The target is the flagellar protein FliS from Sporosarcina.

Target sequence: MYIKRAIEVYQTTASTTTPTIDSIIQLLNEMSSLLSETQATTERVANPDVTEPLKKLQYVLFELMGVVDQRSEEGKRLVLQYVVINQSLLTVQLHKYYELLPEIREQLDQLAEAWSEARQNQRRERFTTNSL

Starting binder sequence: MEERIEELKERLEELLEKYEELTEELVESFINGSTDGADFRRMFKALQALDDEALEAMDEIEEEEEEE

This is the structural model for those sequences.
């Protein structure tokens, strides 16, 4: 239910400045939590309705892809990861192949880790002259 | 009624297939290091359009199934 709030924060930041790395990491973690809840529902209910959470996730992913600097190799790599995740989400929605949900969640966690590394590299550049 | 749902499912299969083809093309171009920014952005826009069409078709299927 709070994915819409995360999107609102992201859109507000994007309209004035590039979103912060912390905001992107938080959004990815919220999406991973949404998928964890969705996965639990698919395991508990025989005919789960998972369309709305998966659609929200796809909208969020395309918004995130839109602000990535696609001219850099890191940006292209991030967009490609988002595209692969979105393809998996479409497969789940069309074919009801819920066994993909754990893999999608792992990919979201890998994206959050990649952004965390980017944040740490920015901090290293600030202090890198002294780092061994 | 069931003809409408079957048409929408066929449309979704076509959209997913096109999405997979563009994704593979984009991945290959990136791995080979040959994708310029304009081509990458063009393929991304095409994927975005396919996703919008797929989501719209899924909404229509959901509405048709709920009428039952």
């Amino acid at each position: 239910m709070y994915i819409k709030r995360a999107i609102e924060v992201y859109q507000t930041t994007a309209s004035t400045t590039t979103p912060t790395i912390d905001s992107i990491i938080q959004l990815l973690n919220e999406m991973s939590s949404l998928l964890s809840e969705t996965q639990a529902t698919t395991e508990r209910v025989a005919n789960p309705d998972v369309t709305e959470p998966l659609k929200k996730l796809q909208y969020v992913l395309f918004e995130l892809m839109g602000v990535v600097d696609q001219r850099s190799e890191e940006g292209k790599r991030l967009v490609l990861q988002y595209v692969v995740i979105n393809q998996s989400l479409l497969t789940v929605q069309l074919h009801k192949y819920y066994e993909l949900l754990p893999e999608i969640r792992e990919q979201l966690d890998q994206l959050a880790e990649a952004w965390s590394e980017a944040r740490q590299n920015q901090r290293r550049e600030r202090f890198t002259t002294n780092s061994l | 009624m069931e003809e409408r749902i079957e048409e929408l499912k066929e449309r979704l299969e076509e959209l997913l297939e096109k999405y997979e083809e563009l994704t593979e093309e984009l991945v290959e171009s990136f791995i080979n290091g040959s994708t310029d920014g304009a081509d990458f952005r063009r393929m991304f826009k095409a994927l975005q359009a396919l996703d919008d069409e797929a989501l719209e078709a899924m909404d229509e299927i959901e509405e048709e199934e709920e009428e039952e």

All the structures and binding outcomes described here come from computation, not measurement.

The first design makes the binder mutations F30M in helix 1 and L47K in helix 2. The starting binder cannot be placed reliably on FliS, so neither old residue has a known partner. The pair is expected to reduce affinity. The variant has no dependable placement either, leaving no contacts to explain the result, and the starting sequence remains the working design.

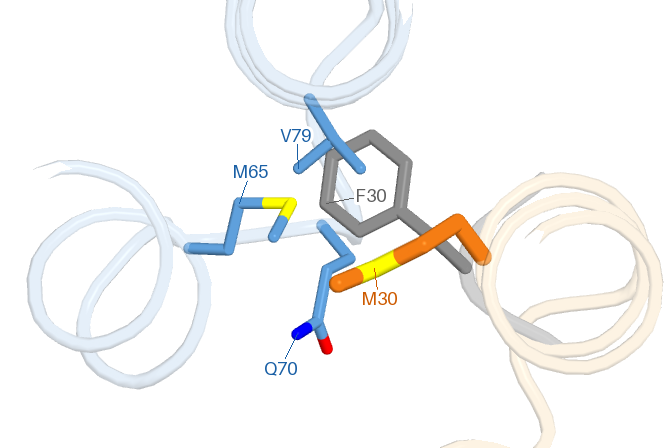
F30M near the target's M65, Q70 and V79, with the old binder laid onto the new pose, the old side chain in gray, the new one in orange and target residues in blue. Dashes in these pictures mark polar contacts in a single prediction; the text follows the consensus of the predictions, so the two can differ.

Next come F30V and F44L, which shrink a phenylalanine in each helix, again with no known contacts to go on. This design is predicted to bind far more tightly and becomes the working design. The binder now has a defined position, with V30 against the target's Q70, K76 and V79, and L44 against its M65. Smaller hydrophobic side chains probably let the helices settle where the rings would not fit, though the two mutations cannot be credited separately.

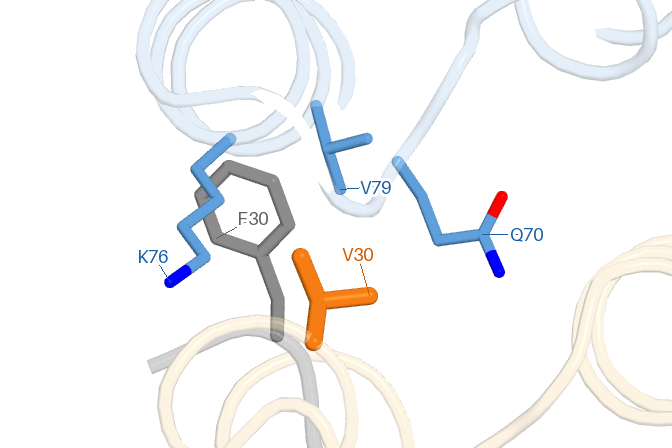
F30V with the target's Q70, K76 and V79, the old binder laid onto the new pose.

In helix 2, L44F restores the ring at the position touching the target's M65, while Q48E puts a charge on a residue lying against the target's F62. Together they are expected to hurt badly, and the binder no longer docks convincingly. The phenylalanine may crowd M65, or the glutamate may be repelled by the target's nearby E63. The working design keeps L44 and Q48.

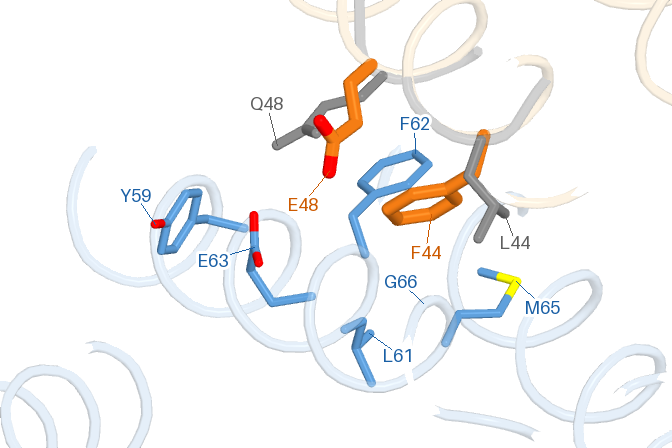
L44F and Q48E laid onto the earlier design's pose, around the target's Y59, F62, E63 and M65.

Y19F removes the helix 1 hydroxyl that hydrogen-bonds to the target's N86, from a ring that also touches L90. With it comes L55F, enlarging a helix 2 leucine nestled among the target's K55, L90, Q93 and L94. The result is expected to be a weaker binder and is set aside. F19 contacts the target's F62 and L90 without the hydrogen bond, and F55 reaches T51, L54 and Q58 while leaving L94. The binder's M58 picks up the target's Q93, but its D51 loses a hydrogen bond to Q58 and its D59 a salt bridge to K55. The extra hydrophobic contact apparently fails to repay the lost polar interactions.

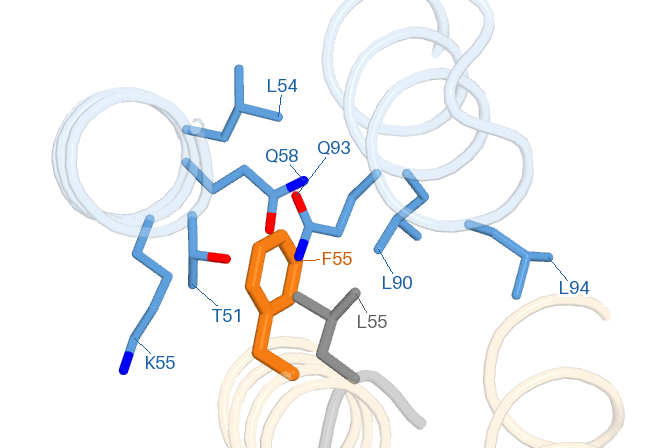
L55F among the target's T51, L54, K55, Q58, L90, Q93 and L94.

L26W and I31W put two tryptophans into helix 1, where L26 only grazes the target's V83 and I31 makes a backbone hydrogen bond to its K76. The prediction is a large loss of affinity, so neither is kept. W26 does reach the target's L80 and V83, and W31 meets R77, but the whole binder shifts. Although the binder's Y19 and E20 gain contacts, its loop residues T35 and D36 lose their backbone hydrogen bonds to the target's Q70, and its R41 lets go of the G66 backbone. The added bulk seems to lever the binder off these anchors.

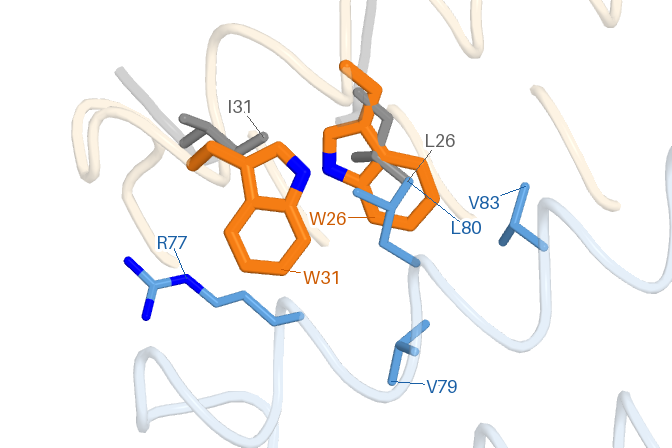
L26W and I31W with the target's R77, V79, L80 and V83, the old binder laid onto the new pose.

The following design pairs Q48R, at the residue resting on the target's F62, with D59N, which neutralizes the salt-bridge partner of the target's K55. Predicted affinity is essentially unchanged, and the working design stays. R48 lies along the target's Y59 and F62 and forms a salt bridge with E63. N59 finds no lasting partner, and the binder's L55 slips away from K55. Either the gain and loss cancel, or neither matters much.

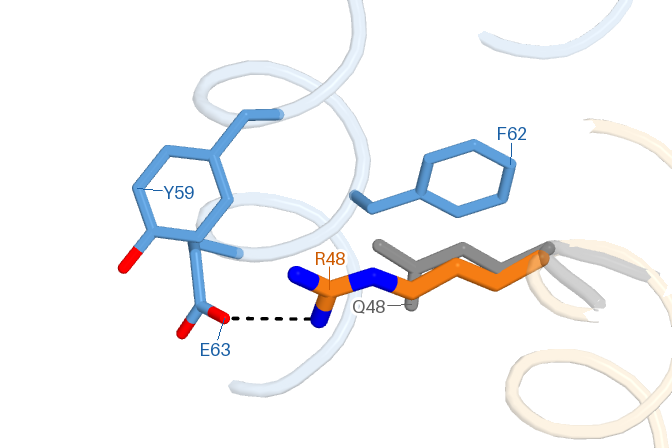
Q48R beside the target's Y59, F62 and E63.

Back in helix 1, L16I reshapes a side chain touching the target's L94, and Y19D replaces the tyrosine that meets N86 and L90 with a short acid. These mutations are expected to enhance affinity, and both enter the working design. I16 still touches L94, whereas D19 only brushes Q87 and L90. Further along the helix, the binder's T23 now meets the target's Q87, and its I31 meets L80. Removing the ring may let helix 1 lie closer, which would mean the tyrosine's hydrogen bond is dispensable, but the isoleucine could contribute too.

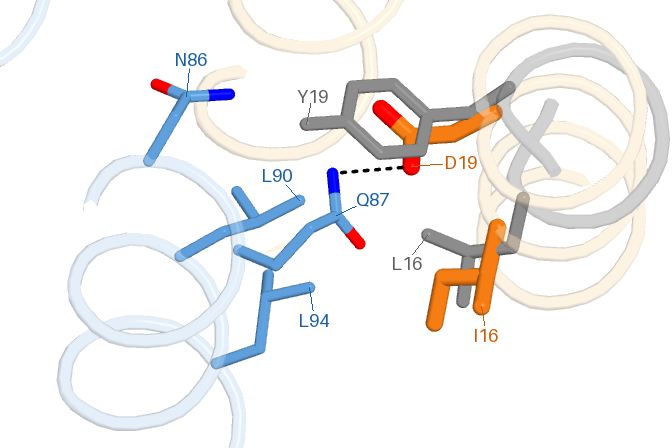
Y19D and L16I facing the target's N86, Q87, L90 and L94.

M58R and D59G alter neighbors in helix 2, a methionine touching the target's L94 and the aspartate paired with its K55. They are predicted to be very harmful and are dropped. No credible complex emerges. Since the design carrying D59N gives up the same salt bridge with no net cost, likelier causes are glycine destabilizing the helix or arginine fitting poorly beside L94.

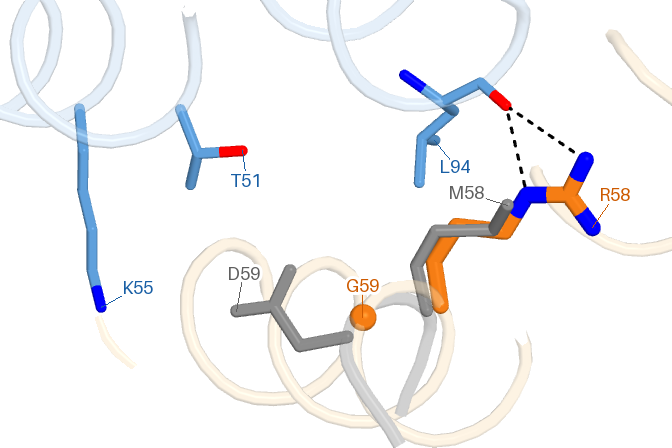
M58R and D59G near the target's T51, K55 and L94.

F40R and D51P both fall on well-connected helix 2 residues. F40 sits against the target's M65, Q70 and V79, while D51 hydrogen-bonds to Q58 and N86 and touches L90. This variant is expected to be a far weaker binder, and the working design is unchanged. Its position on FliS becomes uncertain, and either mutation could be responsible. Arginine brings a charge to a largely hydrophobic patch, while proline removes the hydrogen-bonding side chain and tends to break a helix.

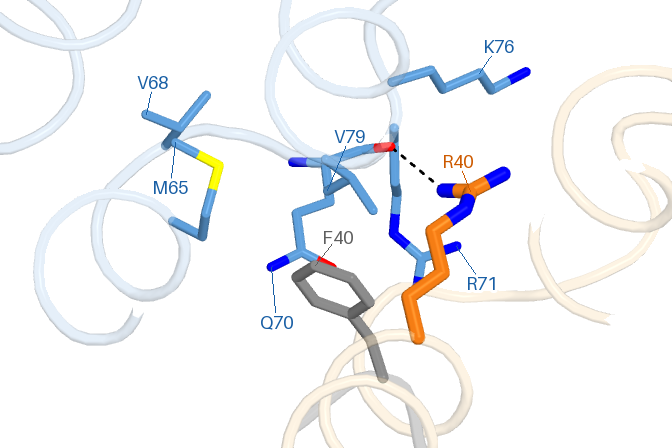
F40R with the target's M65, V68, Q70, R71, K76 and V79.

F40L tries an aliphatic side chain against that same M65, Q70 and V79 patch, alongside E62Y, which replaces the binder glutamate paired with the target's K96. The design is predicted to bind more weakly and is not carried forward. L40 retains Q70 and V79 but falls short of M65, and Y62 makes no persistent contact. Each mutation gives something up, so both may share in the loss.

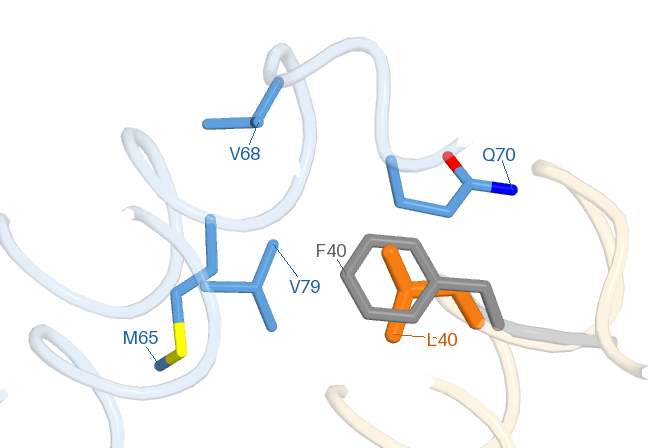
F40L near the target's M65, V68, Q70 and V79.

F40Y adds a hydroxyl to the ring on that patch, and M58K substitutes lysine for the methionine against the target's L94. The combination is expected to help, and it becomes the working design. Y40 keeps the phenylalanine's contacts and hydrogen-bonds to the backbone of the target's M65. K58 likewise stays against L94 and hydrogen-bonds to its backbone. Both appear to preserve a nonpolar contact while offering a donor to a main-chain carbonyl, and their shares cannot be separated. A positive charge at 58 is evidently acceptable in itself.

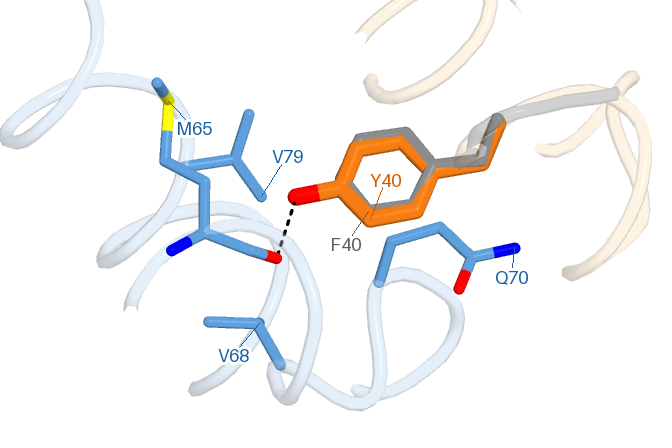
F40Y with the target's M65, V68, Q70 and V79.

Y40W enlarges the ring that bonds to the target's M65 backbone, and L55P replaces the leucine among its K55, L90, Q93 and L94. Affinity is expected to fall sharply, so the working design stands. The binder can no longer be placed with any assurance. A proline within helix 2 is the obvious suspect, which leaves open whether tryptophan alone would fit at 40.

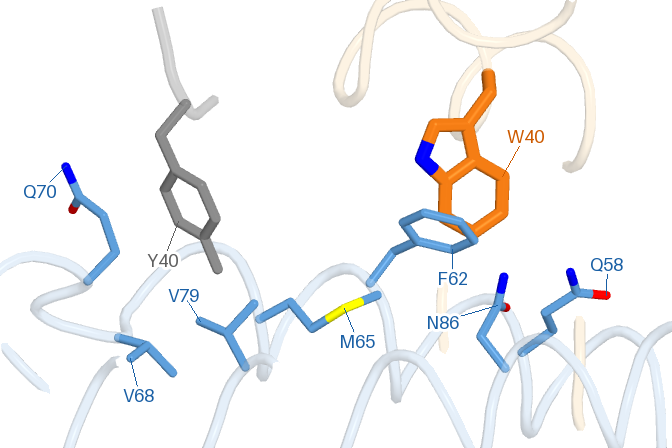
Y40W laid onto the earlier design's pose, near the target's F62, M65, V68, Q70 and V79.

D36T changes a loop residue whose backbone hydrogen-bonds to the target's Q70, and D52E lengthens a helix 2 acid with no regular partner on FliS. The pair is predicted to be harmless but no improvement, and is not adopted. T36 makes the same bond and E52 remains unengaged, as one might expect when neither side chain is holding the target.

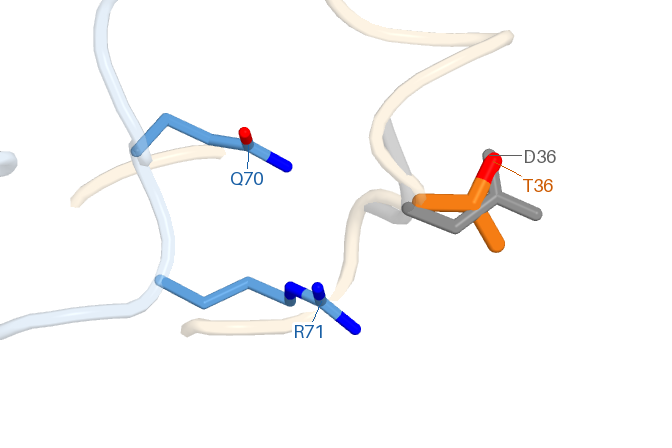
D36T beside the target's Q70 and R71.

Q48K places a lysine at the target's F62, while L55V shortens the leucine touching its K55, L90, Q93 and L94. Little change in affinity is expected, and the working design keeps Q48 and L55. K48 spans the target's Y59 and F62, much as arginine does. V55 retains only K55 and Q93, and the binder's D51 loses its bond to Q58, but its L12 and A54 close in on the target's L94. These small gains plausibly offset the losses.

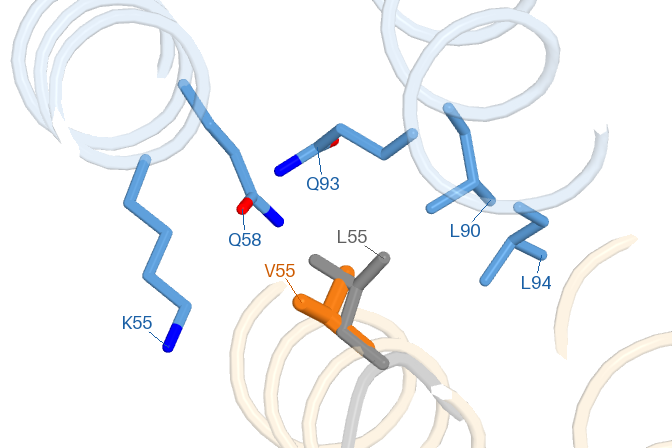
L55V among the target's K55, Q58, L90, Q93 and L94.

Two valines come in with L12V, at a helix 1 residue just skimming the target's L94, and Y40V, at the tyrosine engaging M65, Q70 and V79. This design is predicted to bind much more weakly and is discarded. V12 is as marginal as the leucine, but V40 holds only Q70, losing V79 and M65 along with the hydrogen bond. New contacts from the binder's R41 to G66 and from its L44 to F62 do not make up for it. The contacts point to position 40, in line with the milder loss in the design carrying leucine there.

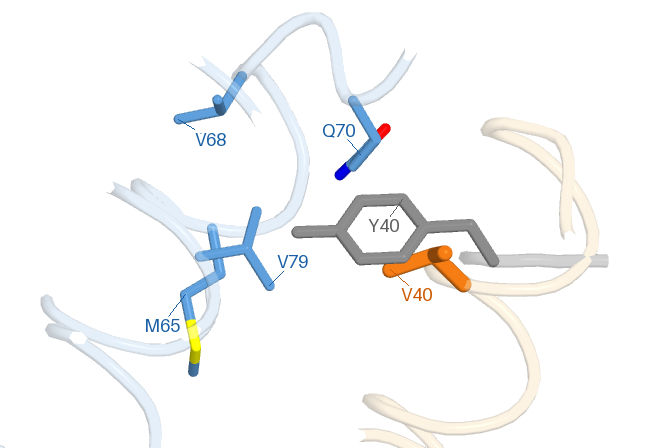
Y40V facing the target's M65, V68, Q70 and V79.

I16F puts a ring where isoleucine touches the target's L94, and R41F replaces the helix 2 arginine that hydrogen-bonds to the G66 backbone. The mutations are expected to hurt, and neither is retained. F16 reaches both L90 and L94, but F41 engages nothing consistently. The binder's L12, D19 and T23 gain contacts, while its V27 leaves the target's V83, its L55 leaves L94 and its D36 loses the bond to Q70. The lost arginine anchor and some crowding by F16 could both contribute.

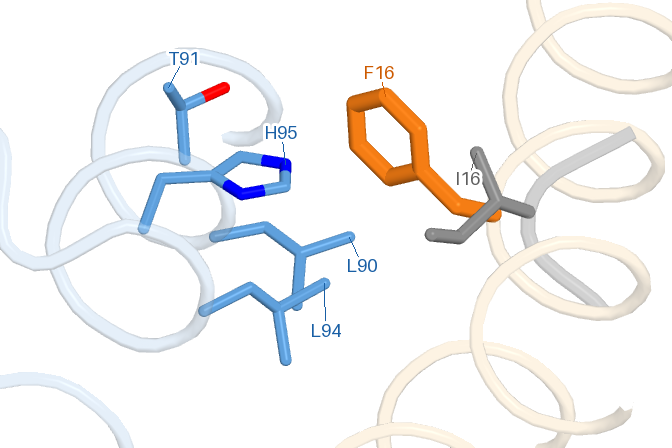
I16F with the target's L90, T91, L94 and H95.

The best design overall carries L16I, Y19D, F30V, F40Y, F44L and M58K. It has a well-defined modelled interface and is predicted to bind far more tightly than the start.

Final binder sequence: MEERIEELKERLEELIEKDEELTEELVESVINGSTDGADYRRMLKALQALDDEALEAKDEIEEEEEEE

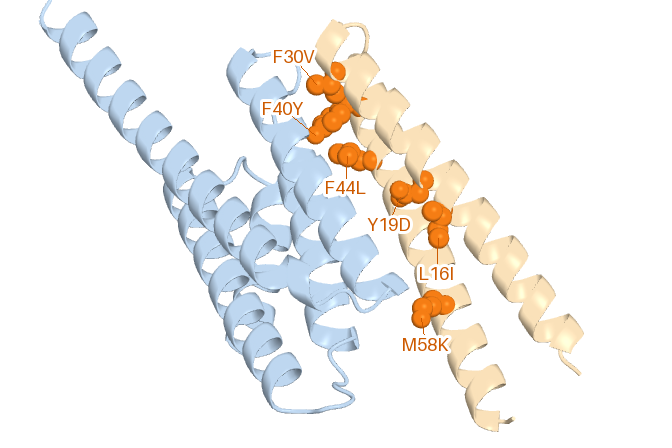
The final complex, with the target in pale blue, the binder in pale orange and side chains that differ from the start as orange spheres.

Against FliS, the predictions favor two intact helices with modestly sized hydrophobic side chains. The binder's V27, V30 and I31 cover the target's V79, L80 and V83, its L44 and L47 meet M65 and F62, and its I16 and L55 meet L94. The place for a ring is binder position 40, preferably a tyrosine that reaches the M65 backbone.

Polar contacts complete the favored interface. The binder's R41 and K58 bond to the target backbone at G66 and L94, and its loop backbone holds Q70. Its D51 bonds to Q58 and N86, its short D19 and T23 both bond to Q87 in the final model, and its D59 and E62 pair with K55 and K96. Binder positions 36 and 52 look tolerant, and 48 accepts a long basic residue.

Bearing in mind that every mutation comes paired with another, the predictions argue against rings at binder positions 16, 26, 30, 31, 44 and 55, a small or charged residue at 40, loss of the arginine at 41, and proline or glycine within helix 2.